# Mutating a nanobody against a bacterial acylphosphatase

The target was a bacterial acylphosphatase: MATTRAHIVVSGRVQGVFYRYSAVEEATRLGLSGWVKNLRDGRVEAVAEGERDAVERFVEWCRRGPPSAHVEKLDVDWEAPTGEFRGFETRY

The starting binder was a nanobody (VHH) of 116 residues: EVQLVESGGGLVQAGGSLRLFCAASGFDVSNYEFAWLRQAPGKRREWVALIYADDEIYYADSVKDRFTISRDNAKNTVSLQMNSLKPEDTAIYFCARSQNNDGILWGQGTQVTVSS

The site on the target took in a loop from Q15 to F18, the helical residues Y19 to S22, E26 and R29, the strand residue N38, and further loop residues at P66 to S68 and Y92. Numbering runs sequentially along each chain, with no antibody scheme applied.

All structures and outcomes here were predicted by computation, and none came from an experiment. In each round, a script mutated the best design so far, called the parent.

## Round 1: S98D

S98D tightened the binder's predicted hold on the target. The starting design had no reliable binding pose, but with aspartate at this CDR3 position one emerged. D98 lay against the target's G16 and F18, hydrogen bonded to the backbone of F18 and formed a salt bridge with R20. A short carboxylate can accept backbone hydrogen bonds while pairing with an arginine, which probably anchored the loop. This design became the parent.

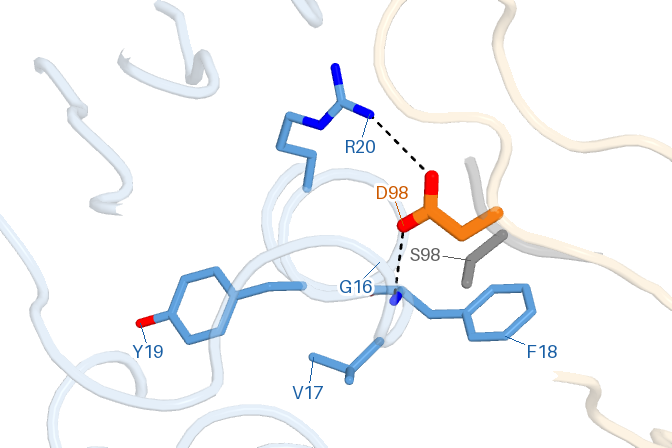
S98D beside target residues G16 to R20, with the old side chain in gray, the new one in orange and the target's residues in blue. Only one of the repeated predictions is pictured each time, with dashes for its possible hydrogen bonds; the text goes by what most predictions agree on, which may be fewer bonds.

## Round 2: Y52F

With Y52F, the parent's predicted affinity was retained. In CDR2, Y52 had rested against the target's R13 and S68 and hydrogen bonded to the S68 backbone. Phenylalanine, lacking the hydroxyl, lost that bond but kept the packing, suggesting that the ring was enough here. The mutation was not carried forward.

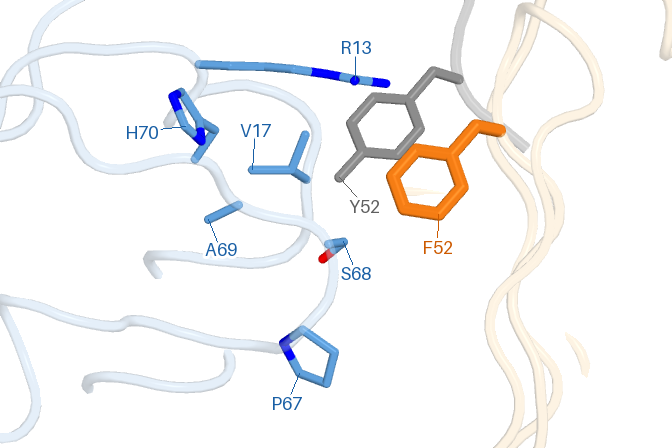
Y52F with target residues including R13, P67 and S68.

## Round 3: E33I/N101L

After E33I/N101L, the modelled complex stayed about as stable as before. In CDR1, E33 had only grazed the target's G16 and V17, and isoleucine added just a faint touch on F18. In CDR3, N101 had leaned on target Y92, whereas leucine merely brushed Y92 and R20. Neither hydrophobic side chain found a snug seat, and the parent stood.

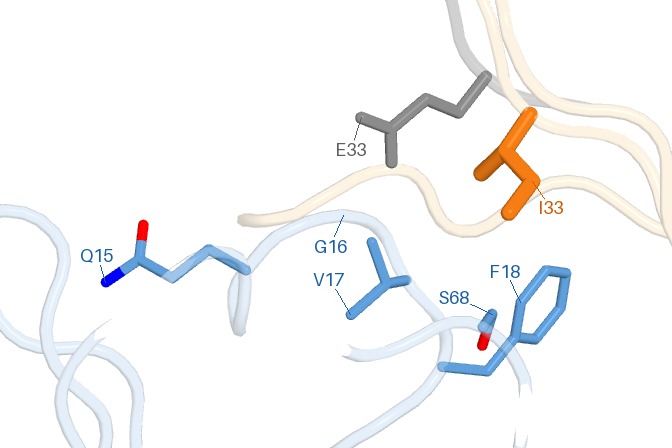
E33I with target residues Q15 to F18 and S68.

## Round 4: E56Y/D98W

Following E56Y/D98W, the binder was predicted to bind far more weakly, and it could no longer be placed reliably. The pair removed the acids behind the salt bridges from E56 in CDR2 to target R13 and from D98 to target R20. Tryptophan may also have been too large for the space aspartate had occupied, although the two effects could not be separated. Both mutations were dropped.

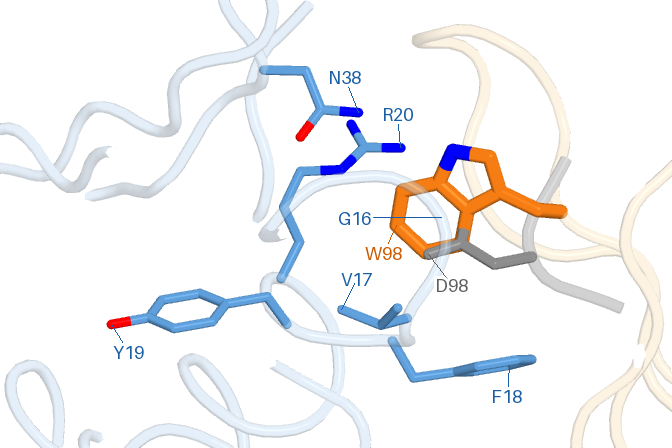
D98W with target residues G16 to R20 and N38.

## Round 5: Y58I/D98E

Computed affinity decreased relative to the parent with Y58I/D98E. Y58 in CDR2 had sat against target P67, and D98 had held the target's loop around F18, but the variant had no dependable pose. Glutamate kept the charge, yet its extra methylene may have misplaced the carboxylate. Losing the ring at position 58 could also have mattered. The parent was kept.

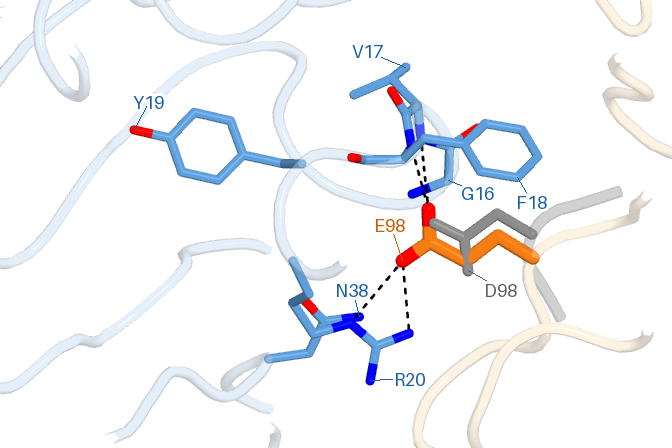
D98E with target residues G16 to R20 and N38.

## Round 6: Y58F

Next came Y58F, and predicted binding held about level. The ring's contact shifted from the target's P67 to neighboring S68. The hydroxyl therefore seemed dispensable as long as an aromatic side chain still met this loop. With no clear gain, tyrosine stayed.

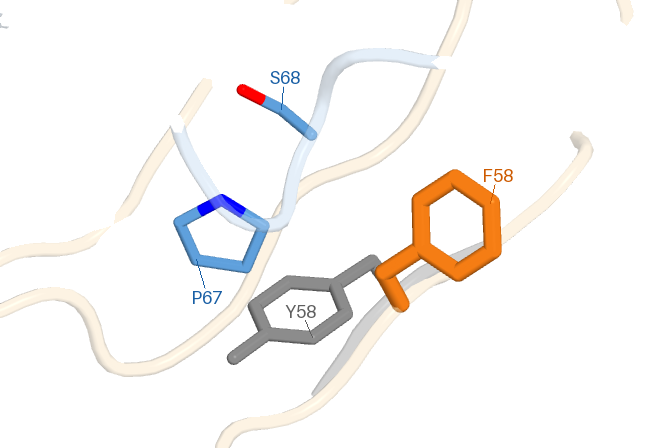
Y58F with target residues P67 and S68.

## Round 7: A35N/Y58Q

A35N/Y58Q loosened the binder's modelled grip and left its pose uncertain. In the parent, A35 in CDR1 had touched target F18, and Y58 had touched target P67. Both mutations put polar amides where the binder had met nonpolar surfaces, so either could have caused the decline. Neither was kept.

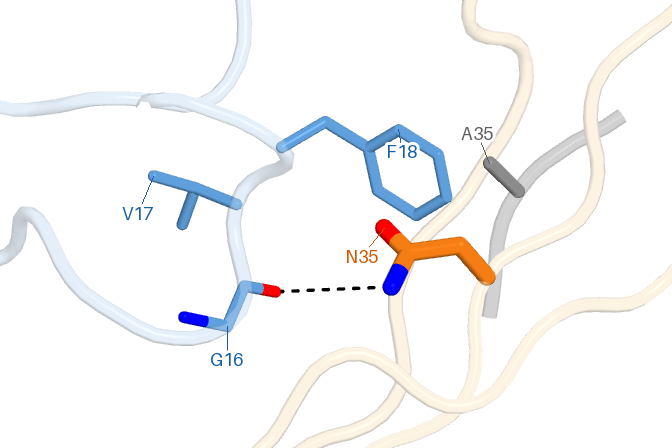
A35N with target residues G16, V17 and F18.

## Round 8: N100V/D102E

With N100V/D102E in CDR3, predicted affinity improved over the parent. N100 had hydrogen bonded to the backbone of target G16 and, through its own backbone, to target R20. V100 gave up the G16 bond, kept the R20 bond and added a backbone bond to target N38. D102 had lacked a steady partner, while the backbone of E102 reached R20.

The binder's Q99 and G103 also gained backbone bonds, to target R20 and Y92 respectively. Since all these gains involved the binder's main chain, the pair probably helped by reshaping the loop. Both mutations entered the parent.

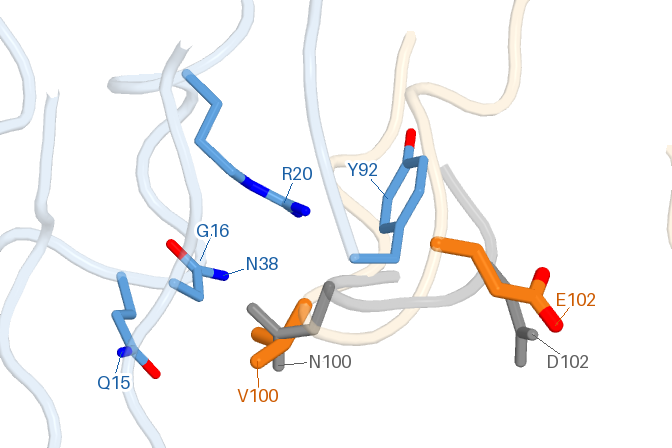
N100V/D102E with target residues Q15, G16, R20, N38 and Y92.

## Round 9: D98M

Owing to D98M, the modelled complex weakened sharply, and no trustworthy pose remained. D98 had been bonding to the backbone of target V17 and F18 while pairing with R20. Methionine is longer and uncharged, and is a poor substitute in either role. As a single mutation, this was direct evidence that the predicted interface depended on position 98. Aspartate stayed.

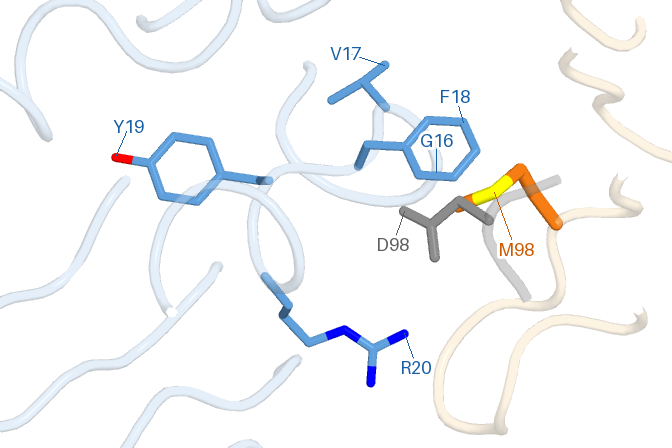
D98M with target residues G16 to R20.

## Round 10: E33L

Following E33L, the binder was expected to bind more strongly. In the current parent, E33 had formed a salt bridge with target R13. Leucine instead settled against the target's V17 and F18, and the bridge from binder D54 to R13 disappeared too. Covering that hydrophobic patch apparently outweighed the lost charge pairs.

Isoleucine had only skimmed the patch in round 3, but its shape, its companion mutation and its parent all differed. L33 was carried forward.

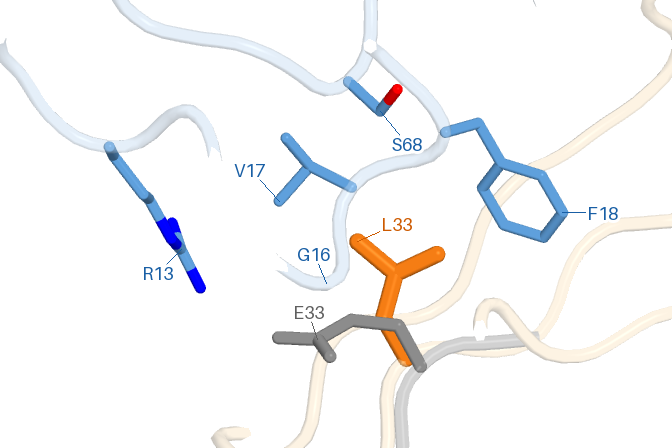
E33L with target residues including R13, V17 and F18.

## Round 11: A35R

Predicted affinity fell steeply with A35R. Alanine's methyl group had fitted against target F18, and with arginine there the binder found no convincing pose. A long, charged side chain probably could not be accommodated so close to the ring. That reading also fitted the decline in round 7, which included a larger, polar residue here. The parent kept A35.

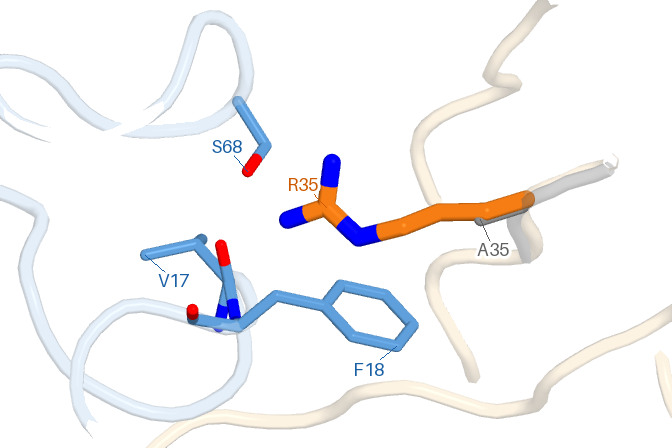
A35R laid onto the earlier design's pose, with target residues V17, F18 and S68.

## Round 12: Y52F

Y52F came up again, and this time predicted binding improved. Tyrosine had contacted the target's R13 and S68 and bonded to the S68 backbone, while phenylalanine kept only the packing against S68. Those contacts did not explain the gain. The same mutation had been neutral in round 2, so its value seemed to depend on the changes adopted since. F52 joined the parent.

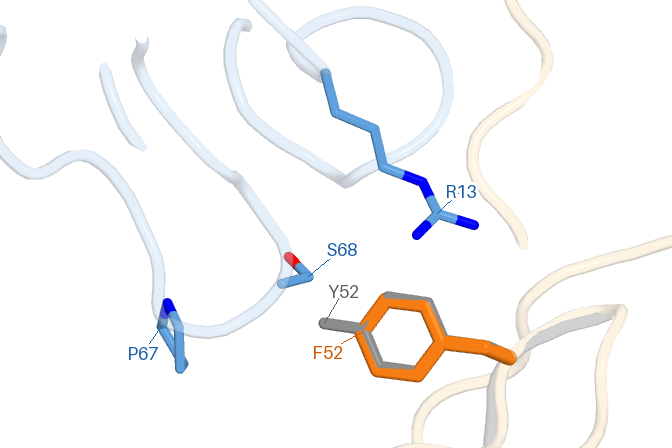
Y52F with target residues R13, P67 and S68.

## Round 13: L50I/R97G

L50I/R97G left the predicted hold far looser than the parent's. Locally, little changed: position 50 in CDR2 still met target P67 and S68, and position 97 in CDR3 still grazed target F18. Elsewhere, D98 lost its salt bridge and Q99 its backbone bond to target R20, and V100 came away from target Q15.

A flexible glycine may have unsettled CDR3, although L50I could not be excluded as a cause. Both were discarded.

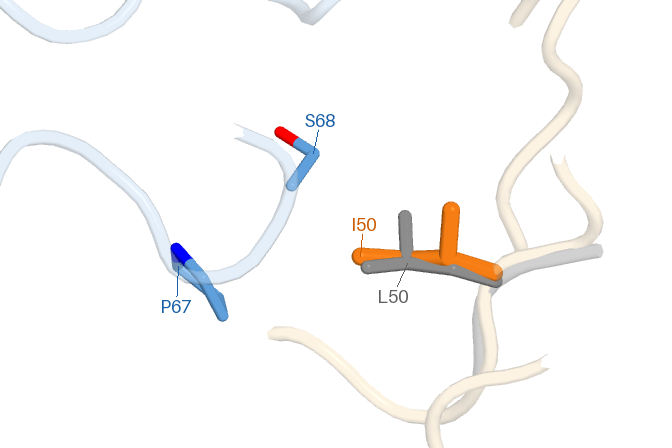
L50I with target residues P67 and S68.

## Round 14: Y58W/Q99I

With Y58W/Q99I, computed affinity rose above the parent's. By now Y58 made only glancing contact with target P67, and the larger tryptophan rested properly against it. I99 kept the backbone bond that Q99 had made to target R20. Aromatic rings pair well with proline, making W58 a plausible contributor, but neither mutation was tested alone. Both were adopted.

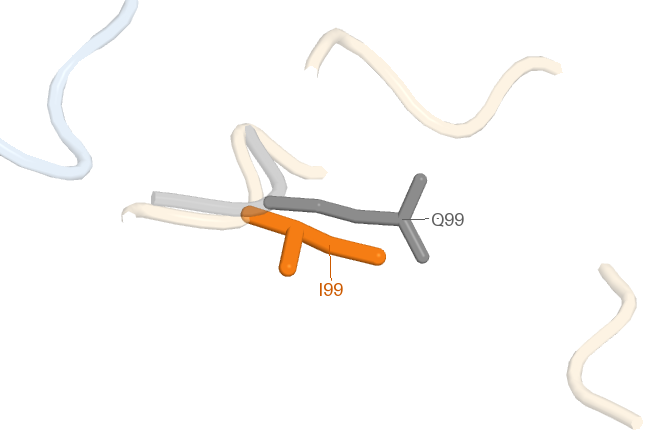
Q99I, with no target residue near enough to be drawn.

## Round 15: L50V/I99L

After L50V/I99L, the complex was predicted to hold together about as well as before. The shorter V50 kept contact with target S68 but not P67, and L99 lost the backbone bond to target R20. Contacts that this parent made from F52 to target R13 and from V100 to target Q15 also vanished. The contacts left it unclear why these losses cost so little. The parent was unchanged.

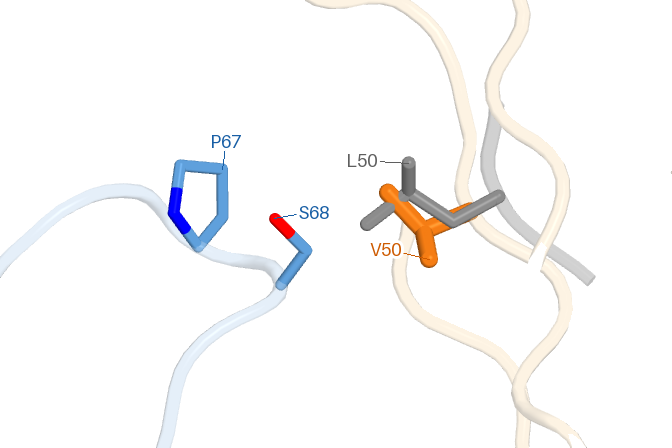
L50V with target residues P67 and S68.

## Round 16: I99R/I104V

Following I99R/I104V, the binder was predicted to bind more strongly. R99 made the same backbone bond to target R20 as I99, and V104, also in CDR3, sat against target F18 and Y21 just as I104 had. The unchanged contacts offered no explanation, and neither mutation could be credited alone. Both were carried forward.

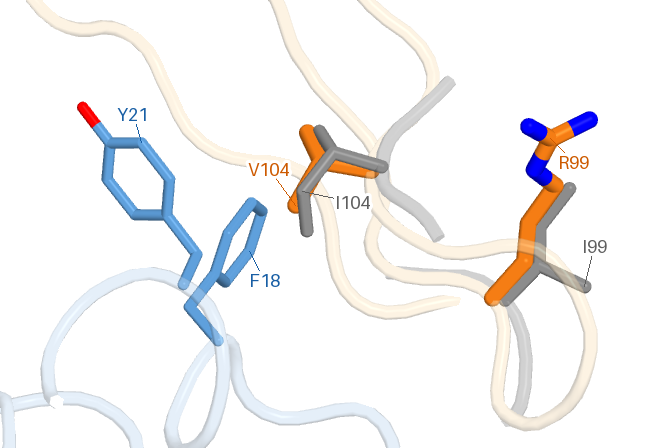
I99R/I104V with target residues F18 and Y21.

## Round 17: D98N

Predicted affinity decreased with D98N. Asparagine, nearly the same shape as aspartate, preserved the contacts with target G16 and F18 and the bonds to the V17 and F18 backbone. Being neutral, it lost the salt bridge to target R20. The backbone bonds from binder R99 to R20, and from binder V100 to R20 and N38, went too. The charge thus appeared to help position the neighboring stretch of CDR3, and D98 was retained.

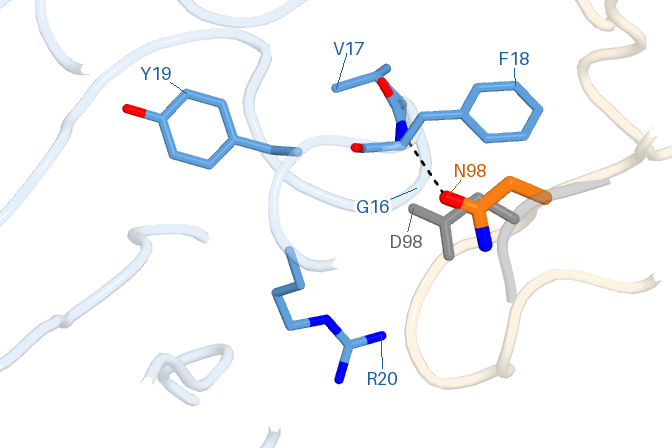
D98N with target residues G16 to R20.

## The final design

The best design came from round 16: EVQLVESGGGLVQAGGSLRLFCAASGFDVSNYLFAWLRQAPGKRREWVALIFADDEIWYADSVKDRFTISRDNAKNTVSLQMNSLKPEDTAIYFCARDRVNEGVLWGQGTQVTVSS

It differed from the start by E33L/Y52F/Y58W/S98D/Q99R/N100V/D102E/I104V. Its predicted binding was far better, and its interface was modelled with confidence.

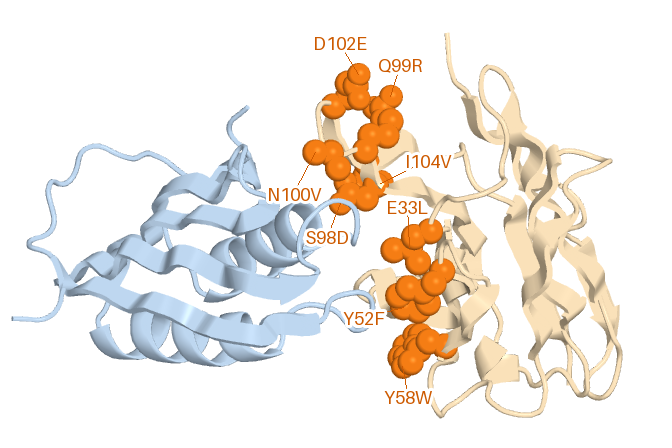
The whole final complex, with the target in pale blue, the binder in pale orange and the side chains that differ from the start as orange spheres.

## What this target wants from a binder

Most clearly, the predictions favored aspartate at binder position 98, where a short acid could engage both the target's V17 and F18 backbone and its R20. Binder positions 99 and 100 supported this through main-chain bonds to R20, with V100 also reaching target N38 and Q15. Loop shape probably mattered there alongside side-chain identity.

Around target F18 and Y21, the favored surface was nonpolar: leucine at binder position 33, a small alanine at 35 and an aliphatic residue at 104. The binder's A96 and framework W47 and W106 completed this patch but were never varied. Against target P67 and S68, the best model placed L50 and the aromatic F52 and W58. Salt bridges to target R13 appeared expendable.

The predictions argued against removing the charge or adding length at position 98, and against a large or polar residue at 35. More tentatively, since the evidence came from paired mutations, they disfavored glycine at 97 and losing the ring at 58. They also favored revisiting a neutral mutation such as Y52F once the rest of the interface had changed.